A nanobody against a holo-[acyl-carrier-protein] synthase

The starting design was a nanobody, numbered sequentially here, against holo-[acyl-carrier-protein] synthase from Anaerolineae.

Target sequence: MVLGVGIDIVEIKEIADSIQNEAFLRRVFTHAELKAVERYRNKAEHLAGKFAAKEAFMKAIGAGIQQEVWFTQIEVLSDESGKPHIHASGEAEKRMKETNAAQIHVSISHAGDVAVAVVILDR

Starting nanobody: QVQLVESGGGSVQAGGSLRLSCAASGRTSSIKQMAWFRQAPGKERENVAVINLESGSTYYAESVKGRFTISRDNAKNTVYLQMNSLKPEDTAVYYCAAGFLGLVGFGFEDLFGYWGQGTQVTVSS

Structure prediction before any mutation:
């Protein structure tokens, strides 16, 4: 049973510009996320995908403006096959459980200038 | 290539009201949030209010909560700040800001890529 759906589209250039600011990096991405992209030439593309996934998750849980929900509470890492997974913690996890969701599905794609992510919350 | 133009600033006596407007032009369809910041003389610029343009959700600094209201008119690409019960400590230059990243509830200025020139608000006692 689908309990929530979110989609987000992010311009890769905006992420490329934003990651030049160290404060932005540390507020938005976990250490593990940043380490996971160190090997790629196109770091901004991969980080844009993770950012879009975090935004899509926020939309899927129906979060309004909340000072307790931080993007670092929404960790986006890939498994060995390259499939992305979301691990929610803290207030993000609490908000997800309030939807009665037990599973988080995420898909990320890149084309040209944009990254897109969809998040589905499922029972 | 987003341009932001503020208007509506001016002088008012304490207890009065002002309404600021921020008209956005250019590549506005990609803007995910807009905000008002202010900078009083000798102080750091601080976030006043944020609105998420996709959800309509709002955030307010504690010092203005209950007195200020941020709102939008998507048909005109305009965001407003209604300022009621103004105090002398509200005296500042007010800036409109826009971001392509939708960090809801988070008003740090380094998360906003586009800024207006500012409009002066002066509240006399």

Its CDR3 loop lay across the target's helices, near Phe24, Phe51 and Glu55. CDR1 formed salt bridges with the target's strand residues Asp8 and Glu11, while CDR2 rested on the target loop around Ile65. All structures and outcomes described here were computed, and none was tested at the bench.

The first mutant combined Ser57Met in CDR2 with Phe100Lys in CDR3. The original side chains lay against the target's Gly64 and Glu14, respectively. The pair proved a non-event for predicted binding and was dropped. Met57 found no lasting partner, and Lys100 touched Glu14 without forming a salt bridge.

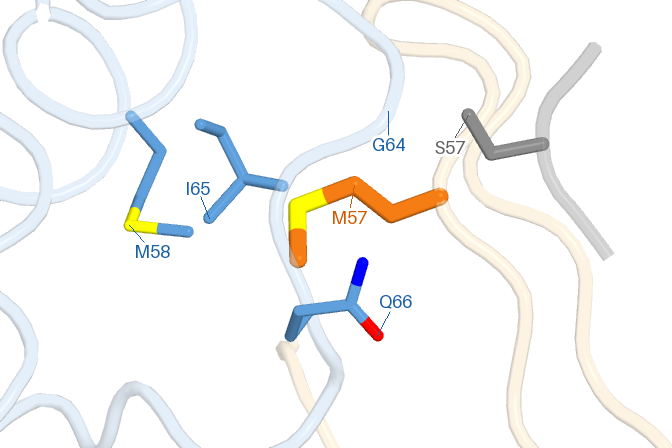
Ser57Met near the target's Gly64 and Ile65, with the old side chain gray, the new one orange and target residues blue. In every panel, a dashed line is a polar contact in that particular model; the text counts only contacts that most of the models share.

Next came Lys32Tyr, Gly105Ser, Phe106Asp and Phe108Leu. Lys32 had bound the target's Asp8 and Ile9 backbone, Gly105 had grazed its Ile65 loop, and the phenylalanines had met its Trp70 and Arg27. Predicted binding got far worse, and no reliable pose emerged. Removing a salt bridge and two aromatic rings together may have left too few anchors.

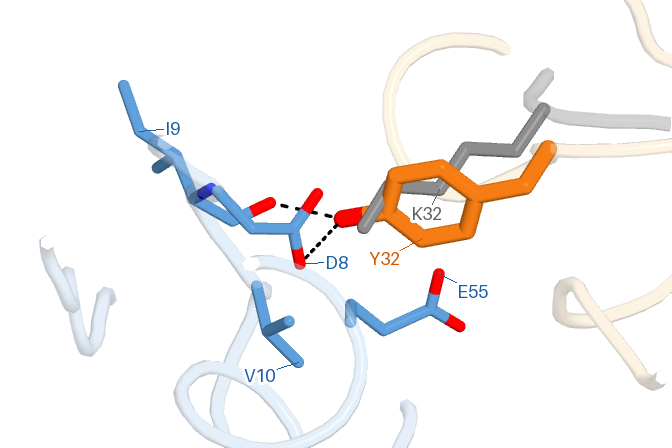
Lys32Tyr beside the target's Asp8, Ile9 and Glu55.

Another mutant carried Arg27Lys, Val50Phe, Phe106Ile and Asp110Glu. The binder's Arg27 had paired with target Glu11, and Phe106 had lain on target Trp70. Val50 and Asp110 had only brushed the target, at Ile65 and around its own Arg27. The target was predicted to find this an essentially unchanged partner. Lys27 kept the bridge, Phe50 packed on Ile65, and Glu110 bridged to target Arg27, but Ile106 lost contact, perhaps offsetting those additions.

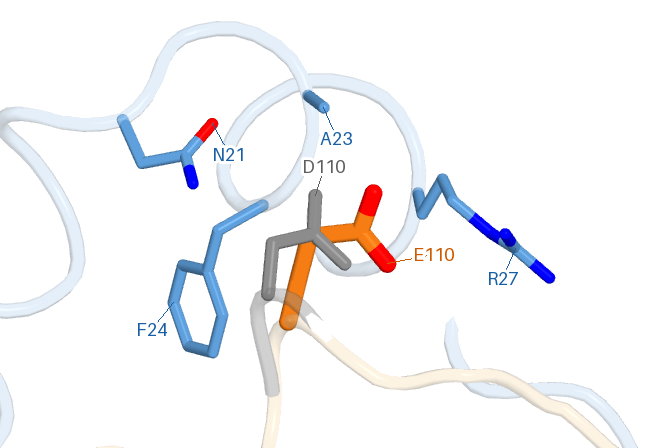
Asp110Glu beside the target's Ala23 and Arg27.

Val104Met and Tyr114Lys replaced CDR3 residues that rested on the target's Ile65 and skimmed its Glu14. The combination appeared neutral in the calculations, so the starting design remained the current lead. Met104 moved onto target Lys59, Lys114 engaged nothing, and the binder's Lys32 lost its bridge to Asp8. Contacts seemed to have been traded without net benefit.

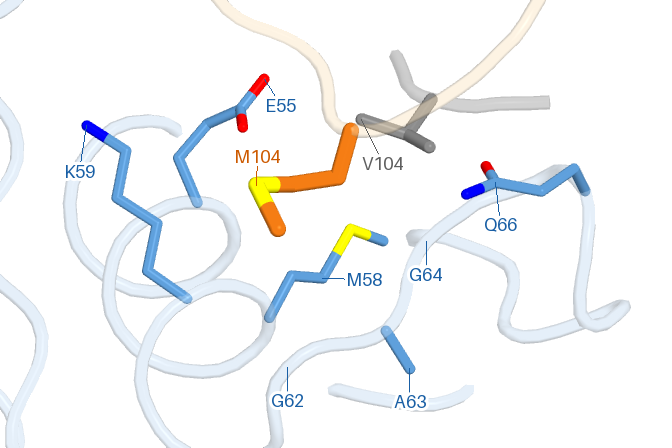
Val104Met near the target's Met58, Lys59 and Gly64.

Gly102Pro and Phe108Ile altered a glycine whose backbone hydrogen-bonded to target Glu55 and a ring that lay on target Arg27. The calculations indicated that they strongly disfavored complex formation, leaving no trustworthy pose. Proline has no amide hydrogen to donate and restricts the backbone, while isoleucine offers arginine no flat face. Either could have been responsible.

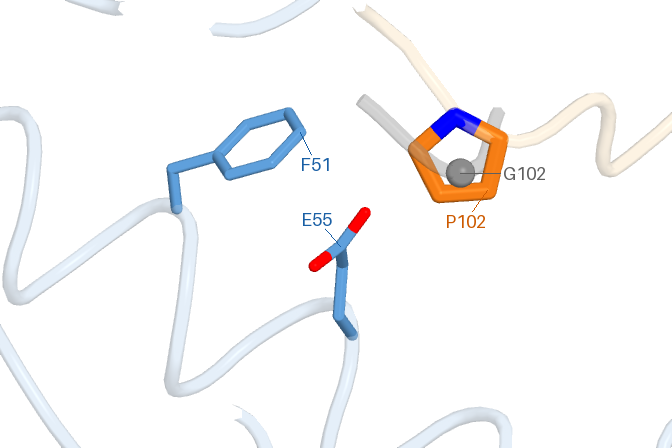
Gly102Pro beside the target's Phe51 and Glu55.

Gly99Ser, at a position without stable target contact, was paired with Phe108Trp, again at the ring on target Arg27. This was a gain for predicted binding and became the current lead. Trp108 kept Arg27 and also reached the target's Trp70 and Phe71, while the binder's Phe100 picked up Val10 and Ile15. The broader indole plausibly covered more surface, although Ser99, still out of contact, may have shaped the loop.

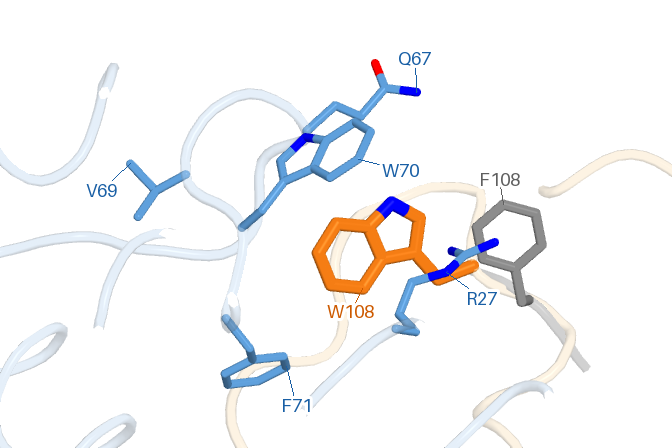
Phe108Trp among the target's Arg27, Trp70 and Phe71.

In that lead, Val104Tyr and Gly105Arg enlarged two residues that scarcely reached the target's Ile65 and Gln66. Modelled binding got better, and both were carried forward. Tyr104 packed on the target's Met58, Ala63 and Gly64 and made backbone hydrogen bonds with Gln66. Arg105 lay along target Trp70 and Gln67, bonding to the latter's backbone. Both apparently took up surface that the smaller residues had left unused.

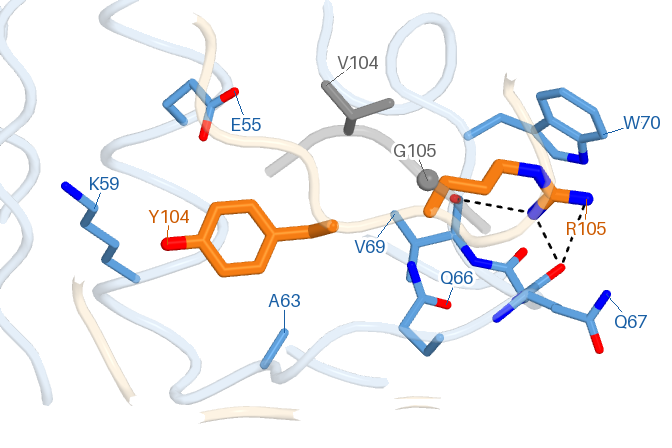
Val104Tyr and Gly105Arg near the target's Ala63, Gln66, Gln67 and Trp70, with the old binder laid onto the new pose.

Leu103Phe was then combined with the reversion Tyr104Val. Leu103 had only grazed the target's Glu55 and Ile65, whereas Tyr104 had covered its Met58, Ala63 and Gly64. The target was predicted to find this a tighter partner, and it became the current lead. Phe103 settled against Glu55, Met58, Lys59 and Ala63, while Val104 made only faint contact. The patch seemed to welcome an aromatic ring, perhaps delivered more comfortably from position 103.

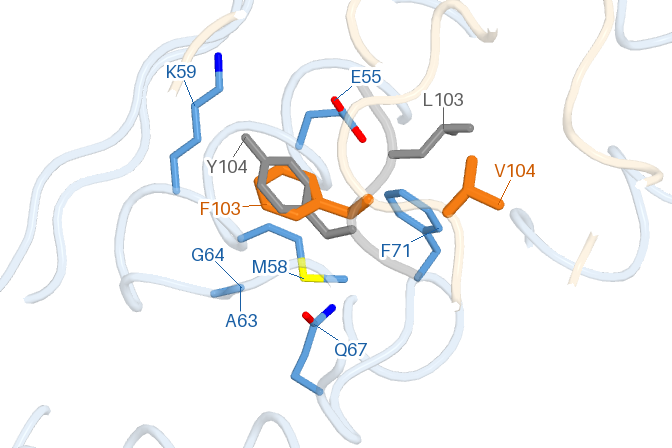
Leu103Phe and Tyr104Val near the target's Glu55, Met58, Lys59 and Ala63.

Val50Ile and Asn52His changed CDR2 residues that respectively pressed on and brushed target Ile65. They appeared to compromise predicted binding severely and were discarded. Both new side chains packed on Ile65, while the binder's Ser30 lost its hold on target Glu14. A shift in the pose was possible, but the contacts did not explain so large a drop.

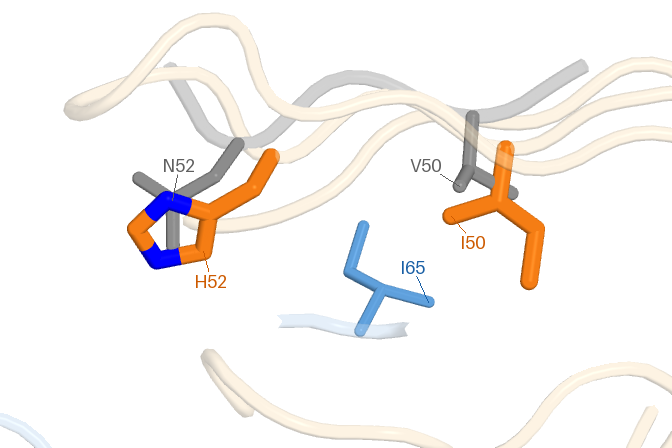
Val50Ile and Asn52His beside the target's Ile65.

Val50Ile, next to target Ile65, was also tried with Leu111Thr, which replaced a leucine lying on the target's Phe24, Arg27 and Trp70. The calculations indicated that this pair strongly disfavored complex formation. Ile50 still met Ile65, but Thr111 retained only Trp70, suggesting that it was too short and polar for the site. Ile50, shared with the previous mutant, was also suspect, though not for bulk alone, since phenylalanine had been tolerated there.

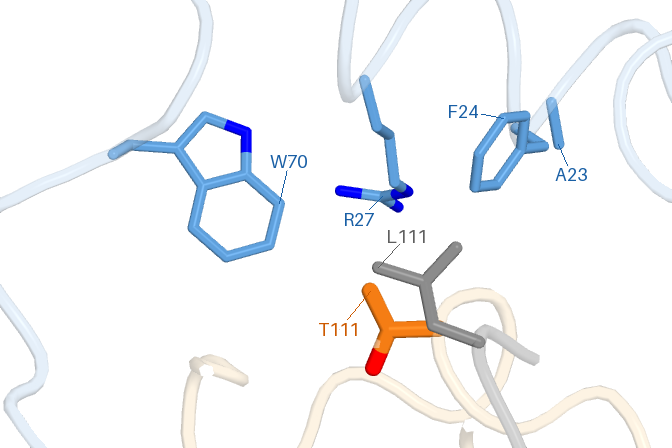
Leu111Thr near the target's Phe24, Arg27 and Trp70.

The following mutant combined Ser29Phe, Ser30Val, Leu101Ala and Asp110Glu. Ser29 had skimmed target Glu11, and Ser30 had hydrogen-bonded to Glu14. Leu101 had touched the target's Phe24, Phe51 and Phe71, and Asp110 had bridged to its Arg27. The set was a gain for predicted binding and became the current lead.

Phe29 remained peripheral, Val30 packed on Glu14, and Ala101 kept only Phe51. Glu110 added packing on the target's Ala23 and Arg27 to its bridge, and the binder's Gln33 and Ser57 engaged Ile65. A smaller residue at 101 may have let the loop settle, but no mutation could be credited alone, and Glu110 had earlier appeared in a neutral mutant.

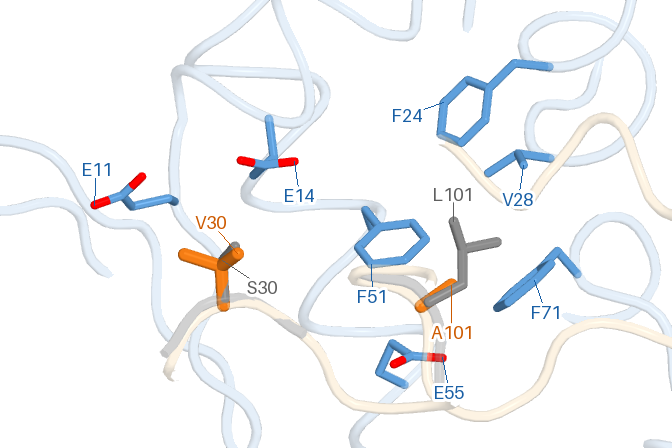
Leu101Ala and Ser30Val near the target's Glu14, Phe24, Phe51 and Phe71.

Tyr59Ala and Tyr114Trp replaced two tyrosines, the first touching the target's Ile65, Gln66 and Gln67, the second hydrogen-bonded to its Glu14. Predicted binding stayed about where it was, as did the current lead. Ala59 still touched Ile65 and Gln66, and Trp114 packed on Glu14. Both tyrosines' hydrogen bonds vanished, suggesting that neither was essential.

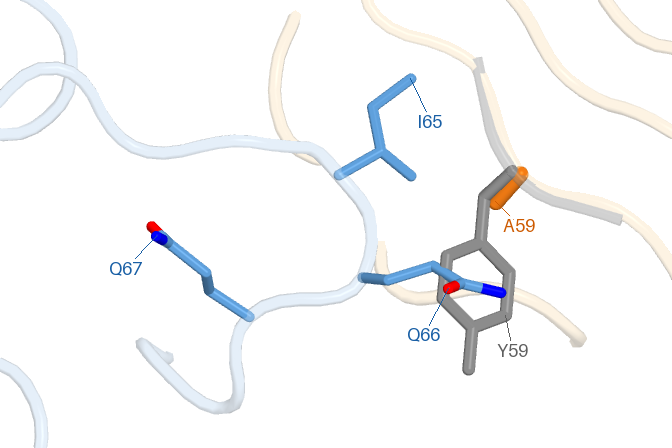
Tyr59Ala beside the target's Ile65, Gln66 and Gln67.

Phe29His, Phe100His, Gly102Arg and Tyr114Lys came together. Phe29 had grazed target Glu11, while Phe100 had spanned the target's Val10, Glu14, Ile15, Ser18, Phe24 and Phe51. Gly102 and Tyr114 had bonded to its Glu55 and Glu14. The target was predicted to find this a looser partner, and it was set aside.

His29 and His100 hydrogen-bonded to Glu11 and Ser18, but His100 covered less nonpolar surface and Lys114 made no lasting contact. Arg102 bridged to Asp8 and Glu55, yet sat near the target's positive Lys59, and the binder's Lys32 lost Asp8 and Ile9. The new polar contacts probably came at the expense of established ones.

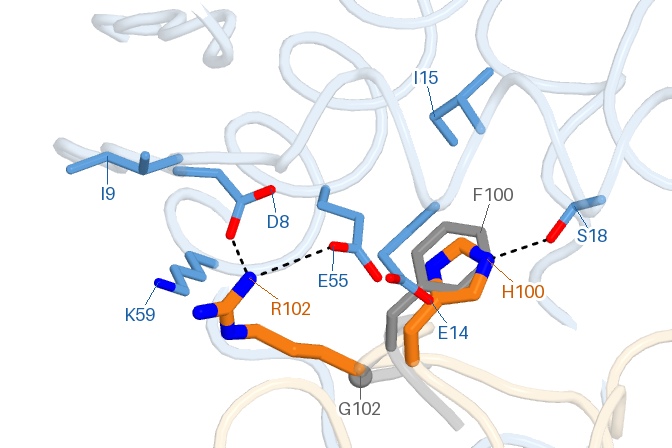
Phe100His and Gly102Arg near the target's Asp8, Ser18, Glu55 and Lys59.

Phe106Leu replaced a ring now resting on target Gln67, and Gly113Ser changed a residue with no regular partner. They appeared neutral in the model and were not kept. Leu106 lost contact and Ser113 just reached the target's Glu14 and Ser18. As with isoleucine earlier, the ring at 106 seemed dispensable.

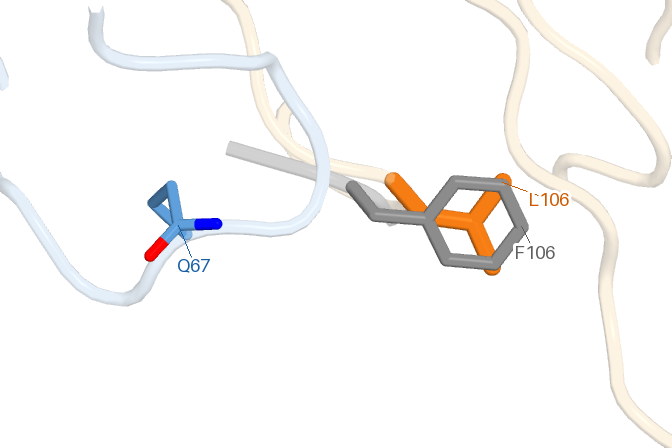
Phe106Leu beside the target's Gln67.

Ala101His and Phe103Leu changed the residue on target Phe51 and the ring on the target's Glu55, Met58, Lys59 and Ala63. The calculations indicated that they strongly disfavored complex formation. His101 touched Phe24 and Phe51, while Leu103 kept Met58 and made a backbone hydrogen bond to Glu55. Lost aromatic packing and a polar ring among nonpolar neighbors were both plausible causes.

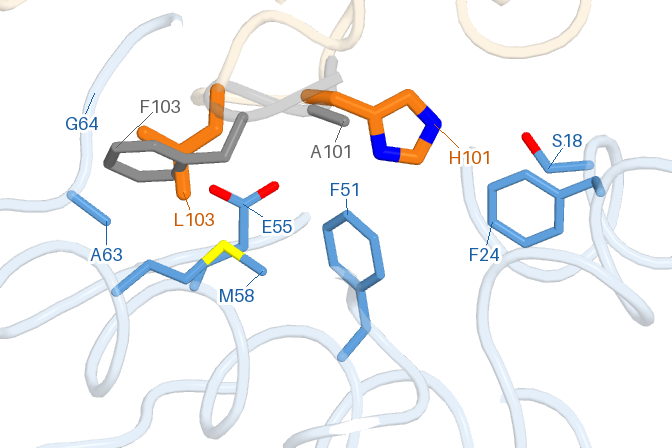
Phe103Leu and Ala101His near the target's Phe24, Phe51, Glu55 and Met58.

Gln33Ser shortened a CDR1 residue lying on target Ile65, and Tyr59Ala again removed the ring along the target's Ile65, Gln66 and Gln67. The pair made no real difference to predicted binding and was not adopted. Ser33 fell out of contact and Ala59 kept only Ile65, again suggesting a forgiving edge of the interface.

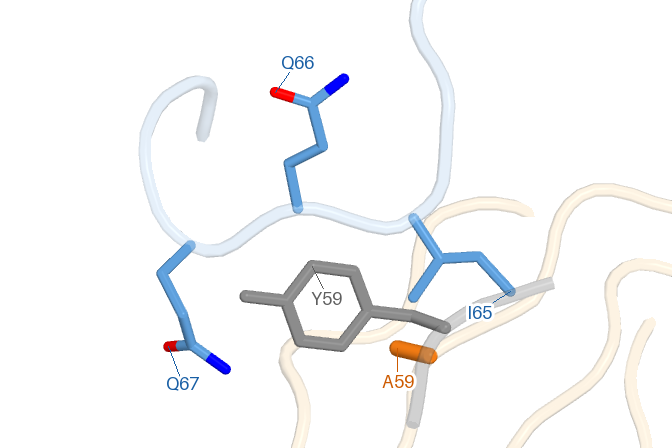
Tyr59Ala near the target's Ile65, Gln66 and Gln67.

The best design therefore carried Ser29Phe, Ser30Val, Gly99Ser, Leu101Ala, Leu103Phe, Gly105Arg, Phe108Trp and Asp110Glu. It was predicted to bind far better than the starting nanobody, with a confidently modelled interface.

Final nanobody: QVQLVESGGGSVQAGGSLRLSCAASGRTFVIKQMAWFRQAPGKERENVAVINLESGSTYYAESVKGRFTISRDNAKNTVYLQMNSLKPEDTAVYYCAASFAGFVRFGWEELFGYWGQGTQVTVSS

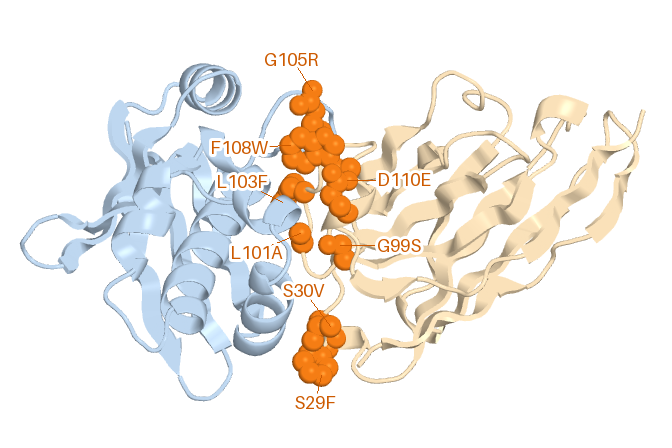
The whole final complex, with the target pale blue, the binder pale orange and side chains differing from the start as orange spheres.

The predictions favored a binder that gripped this target mainly through CDR3, although every mutation was judged in combination. They favored aromatic rings at 103, against the target's Met58 and Ala63, and at 108, against its Arg27 and Trp70. Phe100 and Leu111 supplied nonpolar cover around target Phe24, with a small Ala101 on Phe51 and Gly102 offering its backbone to Glu55. Around this core, Arg105 lay along the target's Gln67 and Trp70, and Lys32, Arg27 and Glu110 of the binder complemented the target's Asp8, Glu11 and Arg27.

Binder positions 33, 59, 106 and 114 tolerated some substitution. The predictions argued against combinations that replaced Gly102, put aliphatic residues at 108, returned 103 to leucine, introduced polar residues at 101 or 111, or placed isoleucine at 50. Added salt bridges offered no predicted advantage where existing packing and charge pairs were lost alongside them.